The target is a flavodoxin-like domain-containing protein. Its binding site combines a helix rich in hydrophobic side chains with several neighboring loops.

Target sequence: MDKKILVAYGSKRGSTAEIAEKIGKTLRQKGLQVDVLDAGIVKDLTPYRKIILGSSVYIGLWHKNAVRFLKKNFESLEKLPVWLFICGPTGPGDPIEQMDGWLYPKSLRSVIERIHPRAITCFGGKLVMKTLNPFEKWIIKNVKAPEGDFRDWQAITSWTDTVSQEA

The starting design is a helical minibinder of 84 residues: SRQEDLKKVAYLAFHFGGEDEDRLREIFRAFRNLLRFAKSEAEAEEIRRALKELIKFFRENYGFTEEEKRLIREAAREMGVKLN

Predicted structure:
């Protein structure tokens, strides 16, 4: 089959979109055909043989474009190999431990269980003051959280390698 | 304490998962405490403004169940925040 891999993301051009682009670049460097797209503009899954979907996470919520993508394409996604990642925690150490093992809200449990994703993982996020909304700025100012990029690019590429190796 | 409530809001905003309704209750409880113990009207207005911006961000980017919408409306009314 000459079908492509889709890397779709829910993010407002933030750290999650950059992770999706790195995943796409890593797959292309292996000779694979990949589209990296905002999940909100994806209309048709027919061109794809593997689906990778990423979402930013904020107060236990996945980004609306990722949620809409899952629900809109549910029937197709049940029949395709799917990998999921979230991007959220901005601190040192293992992102999954920072989230206490949480990966998706209860409201998505039924949809995700029926899709049976091959894996769900979590990557660190990026905290840059000028990209924050007013509420986020207020919070960071008051708790004096440090700015930084907590994304582990080696972990991202290693995870991507596992996706490329899976049928 | 005020610092504990601020950390709880930050934690829930950036780290904690769980039941969606429980998260809203916890965030609003923390804001309620911040307002209750605000040291000045200026600080109280800063806290209300932050809560209003949080609710605006959620409405623009996420959907809520009817129960979650009710919780948001009740919290806004109790804390003196006007919603559109």

The target's helix presents F135, W138 and I139, while its loops supply Y58 to H63, G88 to T90, and W102. All structures and outcomes described here come from computation, and none has been measured in an experiment. Each trial makes one or more replacements in the baseline, the best binder design so far.

## Trial 1

What follows from R2V and L6I in the binder's first helix, together with F57A in its third?

Computed binding goes down. In the baseline, R2 hydrogen-bonds to target N142, L6 rests against target W138 and N142, and F57 meets target Y58. The variant cannot be placed reliably. Losing a hydrogen-bond donor and an aromatic ring may matter, but the three effects cannot be separated.

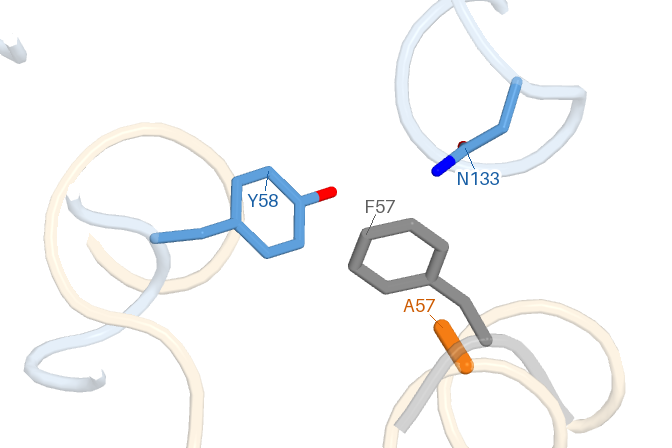
F57A near target Y58 and N133, with the variant laid onto the baseline's pose, the old side chain gray, the new one orange and target residues blue. Each close-up shows one of several predicted models, with close polar atoms joined by dashes; some don't hold up in repeat predictions, and the text doesn't count them.

## Trial 2

How does R23Y, in the second helix, fare?

It is predicted to diminish binding. The binder's arginine hydrogen-bonds to the backbone of target I59 and G60. Tyrosine's rigid ring may suit this loop less well than a flexible side chain, though there is no trustworthy model of the complex to confirm it.

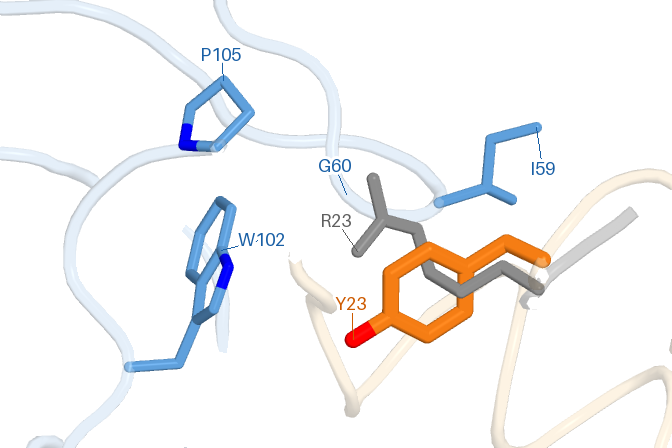
R23Y with target I59, G60, W102 and P105.

## Trial 3

What does K8E, a charge reversal in the first helix, do?

The result is a predicted loss. Binder K8 has no lasting contact with the target, and the variant's placement is uncertain, so the contacts offer no explanation.

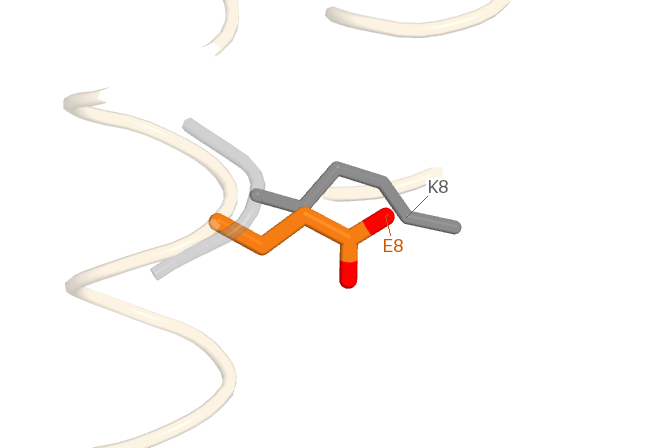
K8E laid onto the baseline's pose, with no target residue near enough to draw.

## Trial 4

Suppose three small residues grow: A13V in the first helix, G17A in the following loop and A50M in the third helix. What happens?

Predicted affinity is lower. Binder A13 lies against target I59 and F135 and shares a backbone hydrogen bond with that isoleucine. Binder G17 grazes target W102, and binder A50 meets target W138. No dependable pose emerges for the variant, leaving it unclear which replacement is responsible.

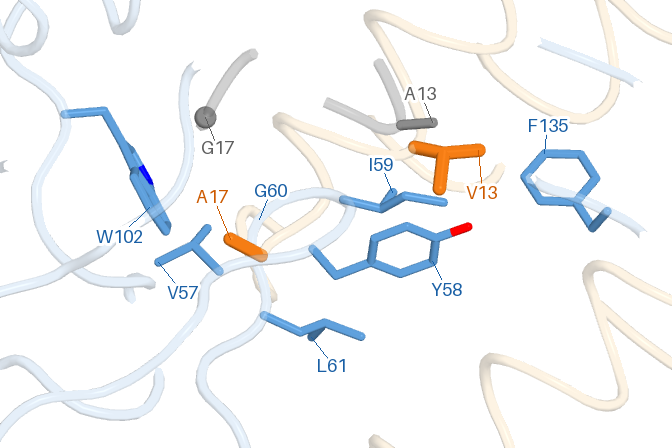
A13V and G17A laid onto the baseline's pose, near target Y58, I59, W102 and F135.

## Trial 5

What is the effect of F16P, in the loop after the first helix?

It is predicted to boost binding, and P16 enters the baseline. Phenylalanine only brushes target G60. Proline nestles among target V57, Y58, G88, P89 and M99, and its backbone hydrogen-bonds to that of G60. Because proline restricts the backbone, it plausibly holds this loop in a shape that fits between the target's loops.

Nearby, binder F14 reaches target A145, and the backbone of binder G18 bonds to target W102. Binder R23 gives up its bond to target G60 and gains packing against I59.

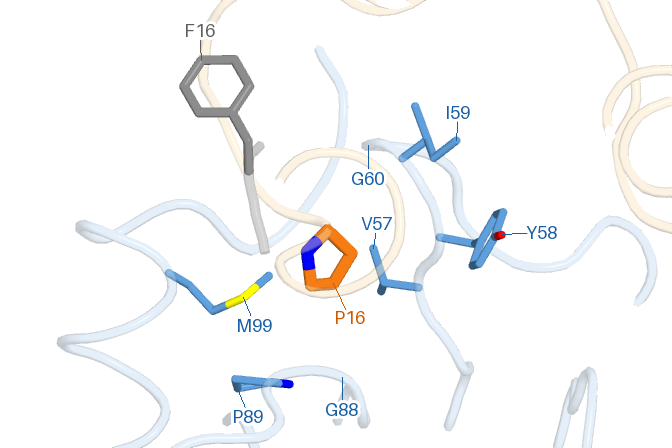
F16P among target V57, Y58, G60, P89 and M99, with the old binder laid onto the new pose.

## Trial 6

How do A10Q in the first helix, G18Y in the following loop and N61Q in the third helix compare with the baseline?

Together they are predicted to be harmful. Binder Q10 keeps alanine's contact with target I139 but loses V143. Two backbone hydrogen bonds also disappear, from binder G18 to target W102 and from binder N61 to target K64. The larger side chains may disturb these close approaches, although none is tested alone.

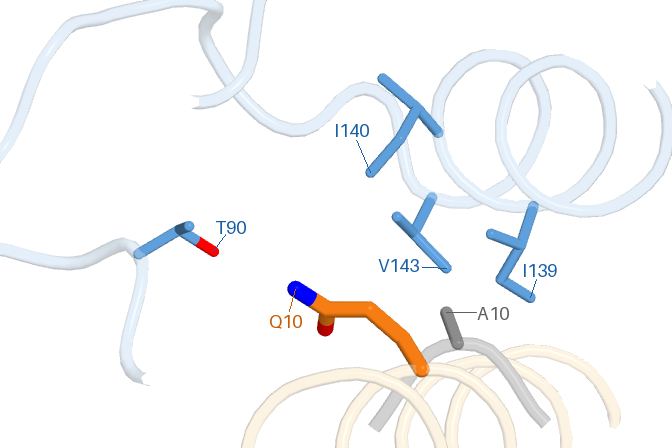
A10Q with target T90, I139, I140 and V143.

## Trial 7

What comes of two lysines, P16K in the loop and E21K in the second helix?

Computed binding falls. Binder K16 forms a salt bridge with target D100, but proline's packing and its backbone bond to target G60 are gone. Binder position 21 loses only a faint contact with target K106. The likeliest reading is that a salt bridge cannot make up for proline's snug fit, though the charge reversal may contribute.

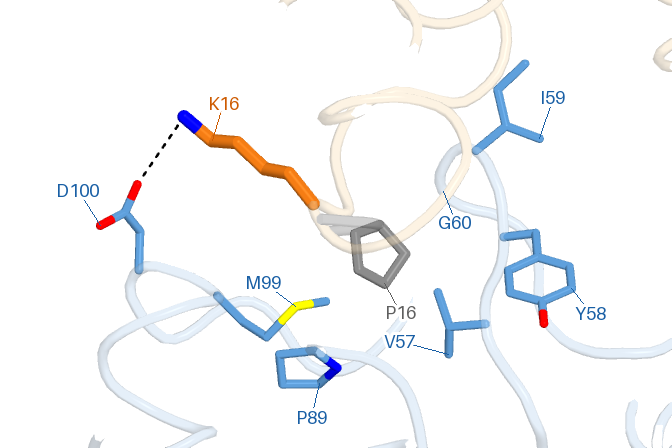
P16K with target Y58, G60, P89, M99 and D100.

## Trial 8

Where do R2E in the first helix and F31Q in the second leave the design?

They bring a large predicted loss. In the baseline, R2 hydrogen-bonds to target N142, and F31 lies against target F135 and W138. The variant has no reliable pose. Glutamine is probably a poor partner for two aromatic rings, and glutamate cannot donate hydrogen bonds as arginine does, so either could be costly.

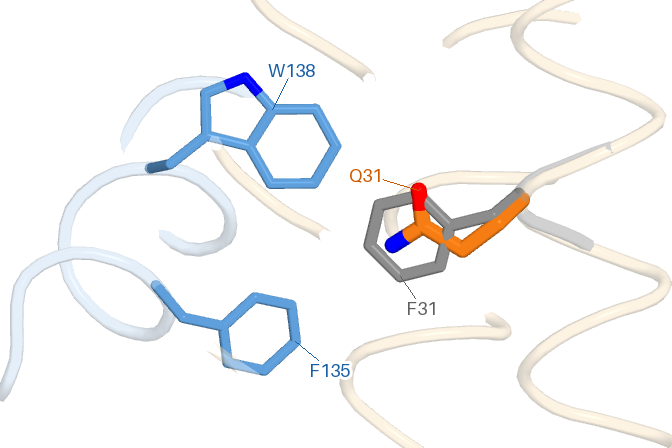
F31Q laid onto the baseline's pose, beside target F135 and W138.

## Trial 9

With P16 now in the binder, what does R23Y do?

Predicted affinity is much lower. Tyrosine touches target I59 just as arginine does, so the local contact does not explain the result. Farther away, binder A10 loses target V143, and binder F14 loses target I139 and A145, while binder H15 gains target P89 and T90. This suggests that the ring shifts how the first helix sits.

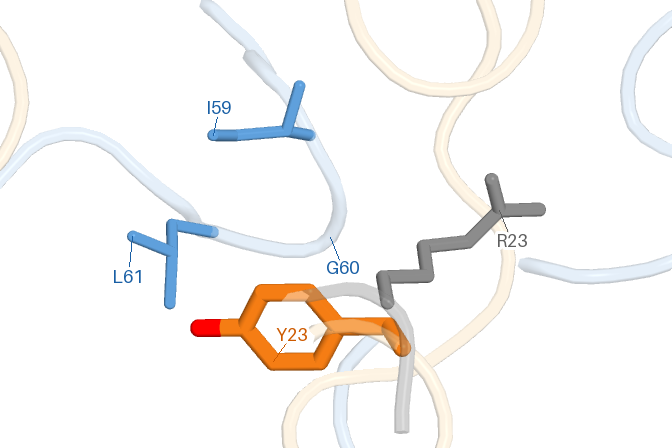
R23Y with target I59, G60 and L61.

## Trial 10

What results from A13T in the first helix, D20G in the second and G63A in the loop after the third?

Computed binding goes up sharply, and all three replacements are carried forward. Binder T13 keeps alanine's contact with target F135 and adds Y58 and I139. Binder G20 lightly touches target I59, G60 and L61, where aspartate had no steady partner. Binder A63 turns a glancing contact with target K64 into packing on K64 and V67, plus a backbone hydrogen bond with target W62.

New hydrogen bonds also join binder F14 to target T90 and binder E19 to target W102, although binder A10 loses target I139. A closer fit at several points seems likely, but no single replacement can claim the credit.

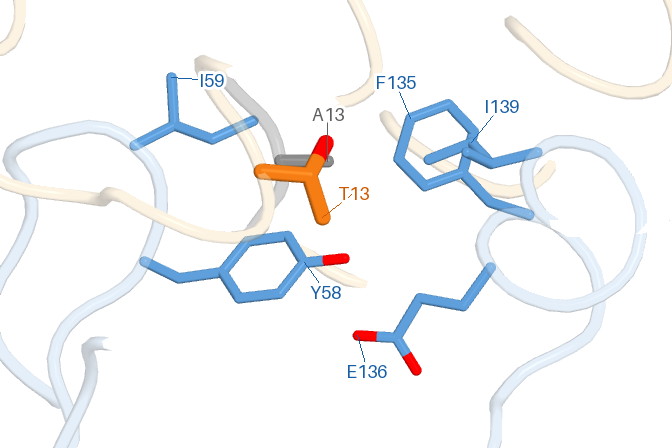
A13T with target Y58, I59, F135 and I139.

## Trial 11

How does the design respond to G17M in the loop, I27F in the second helix and F57I in the third?

The set is predicted to diminish binding greatly. Two light contacts become fuller: binder M17 against target M99 and W102, and binder F27 against target I59 and F135. However, binder I57 keeps target N133 while losing Y58, and binder H15 loses target Q98. Those losses, or strain from the added bulk, may outweigh the extra packing.

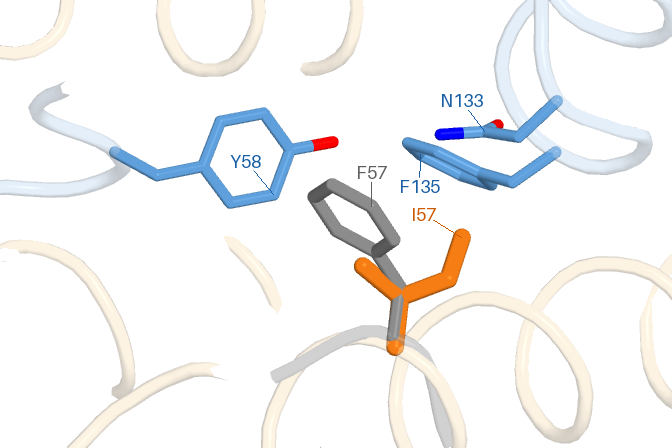
F57I with target Y58, N133 and F135.

## Trial 12

What if three glutamates change: E19W in the loop, E46Y in the third helix and E68L in the fourth?

A large predicted loss follows. Binder E19 hydrogen-bonds to target W102 and the backbone of K106. Binder E46 lies against target W138 and forms a salt bridge with K141, while binder E68 scarcely reaches target L61. The variant cannot be positioned with confidence, so blaming the removal of those polar interactions remains an inference.

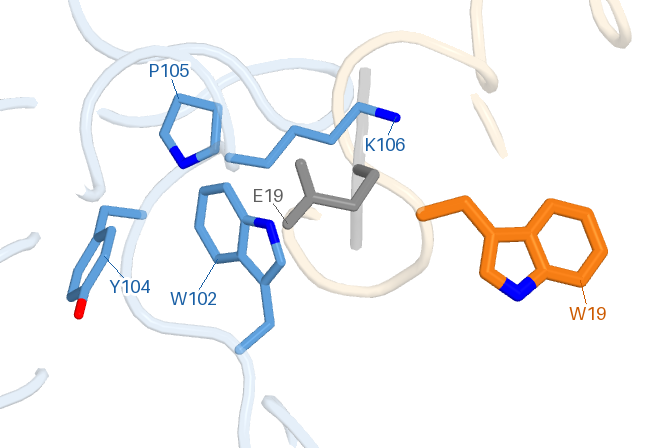
E19W with target W102, Y104, P105 and K106.

## Trial 13

What happens when E46Y is paired with F14H in the first helix?

Predicted affinity is lower. Binder H14 keeps the backbone bond to target T90 and contacts with L127 and A145, but trades target I139 and I140 for packing on T90 and P146. Binder Y46 still meets target W138 but lacks the salt bridge to K141. Histidine's polarity may suit the isoleucines poorly, and the missing charge may also count.

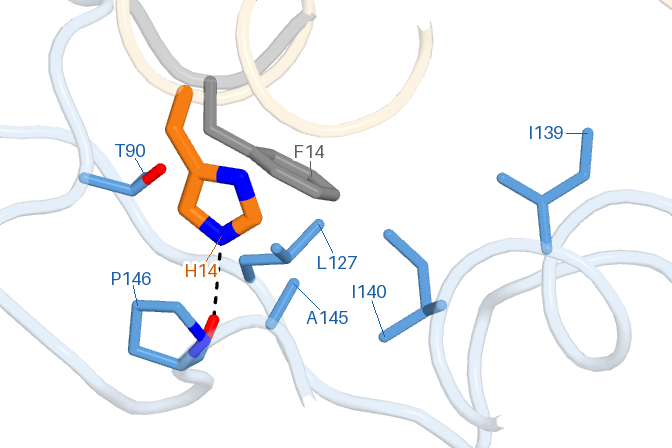
F14H with target T90, L127, I139, I140, A145 and P146.

## Trial 14

How do S1G at the binder's N-terminus and V9I in its first helix fare?

They are predicted to be harmless, with computed binding about the same, and the baseline stays as it is. Binder position 1 has no stable target contact either way. Binder I9 keeps valine's contacts with target F135 and I139 and adds W138, so an extra carbon appears to fit without clear benefit.

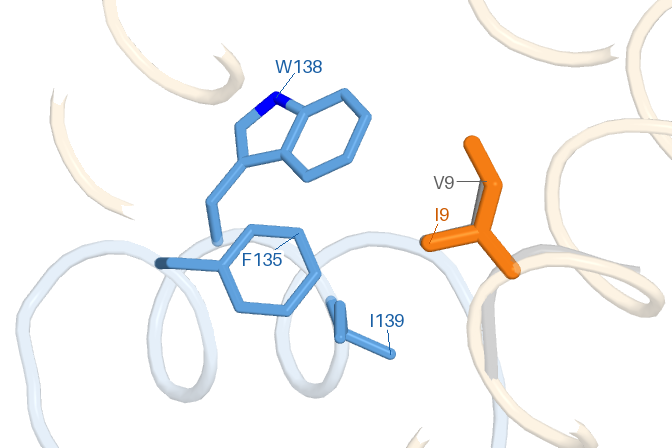
V9I with target F135, W138 and I139.

## Trial 15

What is the outcome of A50M and L54G in the third helix, with A63E in the following loop?

Computed binding goes down steeply. Binder M50 adds target F135 to its contact with W138, but binder G54 hardly reaches the target F135 ring that leucine covered. Binder E63 gains a salt bridge with target R68 while losing target V67 and the backbone bond to W62. Binder F14 also loses its bond to target T90. Glycine may both leave a gap and loosen the helix, though its share of the loss is unknown.

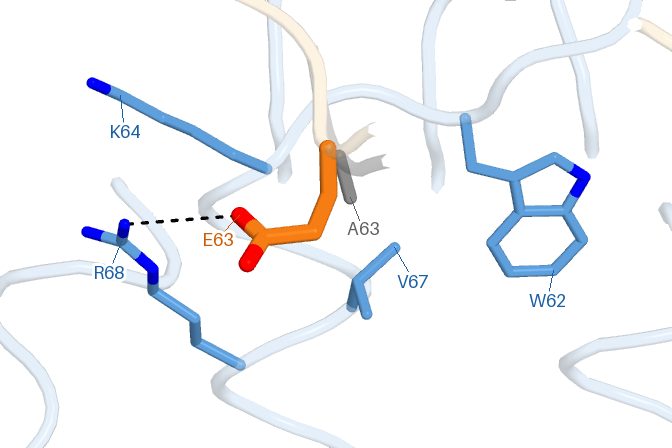
A63E with target W62, K64, V67 and R68.

## Trial 16

What do the adjacent replacements F57H and F58L do in the third helix?

They give a predicted gain and join the baseline. Both still touch target Y58, although binder H57 loses target N133 and binder L58 loses target I59 and L61. Meanwhile, binder G20 gains a backbone hydrogen bond with target G60. The smaller side chains may let that target loop settle closer, but neither replacement is tested separately.

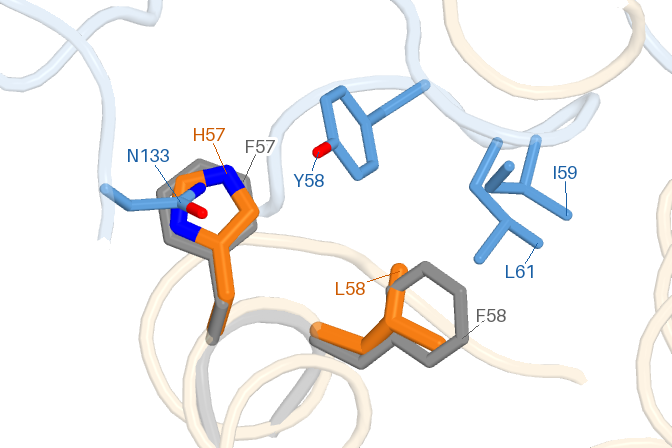
F57H and F58L with target Y58, I59, L61 and N133.

## What the predictions favor

The best design overall carries A13T, F16P, D20G, F57H, F58L and G63A, and its predicted affinity is far higher than the starting design's.

Final sequence: SRQEDLKKVAYLTFHPGGEGEDRLREIFRAFRNLLRFAKSEAEAEEIRRALKELIKHLRENYAFTEEEKRLIREAAREMGVKLN

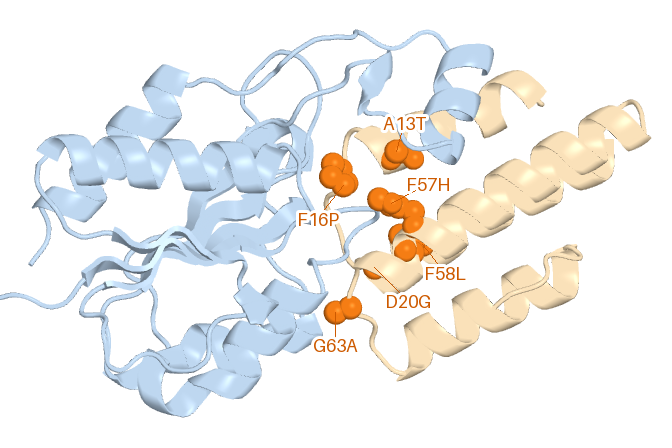
The whole final complex, with the target pale blue, the binder pale orange and side chains that differ from the start as orange spheres.

Against the target helix bearing F135, W138 and I139, the predictions favor a largely hydrophobic surface, supplied by binder L6, V9, F14, F31, A50 and L54. Isoleucine is tolerated at binder position 9, and T13 links this patch to target Y58.

At the target's loops, they favor compact residues and backbone hydrogen bonds. Binder P16 has the clearest support, while T13, G20 and A63 are supported as a group. Binder H57 and L58 are favored as a pair that keeps contact with target Y58. Around these, the best design retains binder R23 against target I59, E46 against target W138, and hydrogen bonds from binder R2, E19 and N61.

The predictions argue against K8E and R23Y, each unfavorable alone. With less certainty, because the replacements come in combinations, they also disfavor polar residues at binder positions 14 and 31, lysine at 16, larger residues at 17, 18 and 50, glycine at 54, and aromatic rings in place of E19 or E46. An added salt bridge or extra packing brings no predicted gain in the variants that give up existing close contacts at position 16 or 63.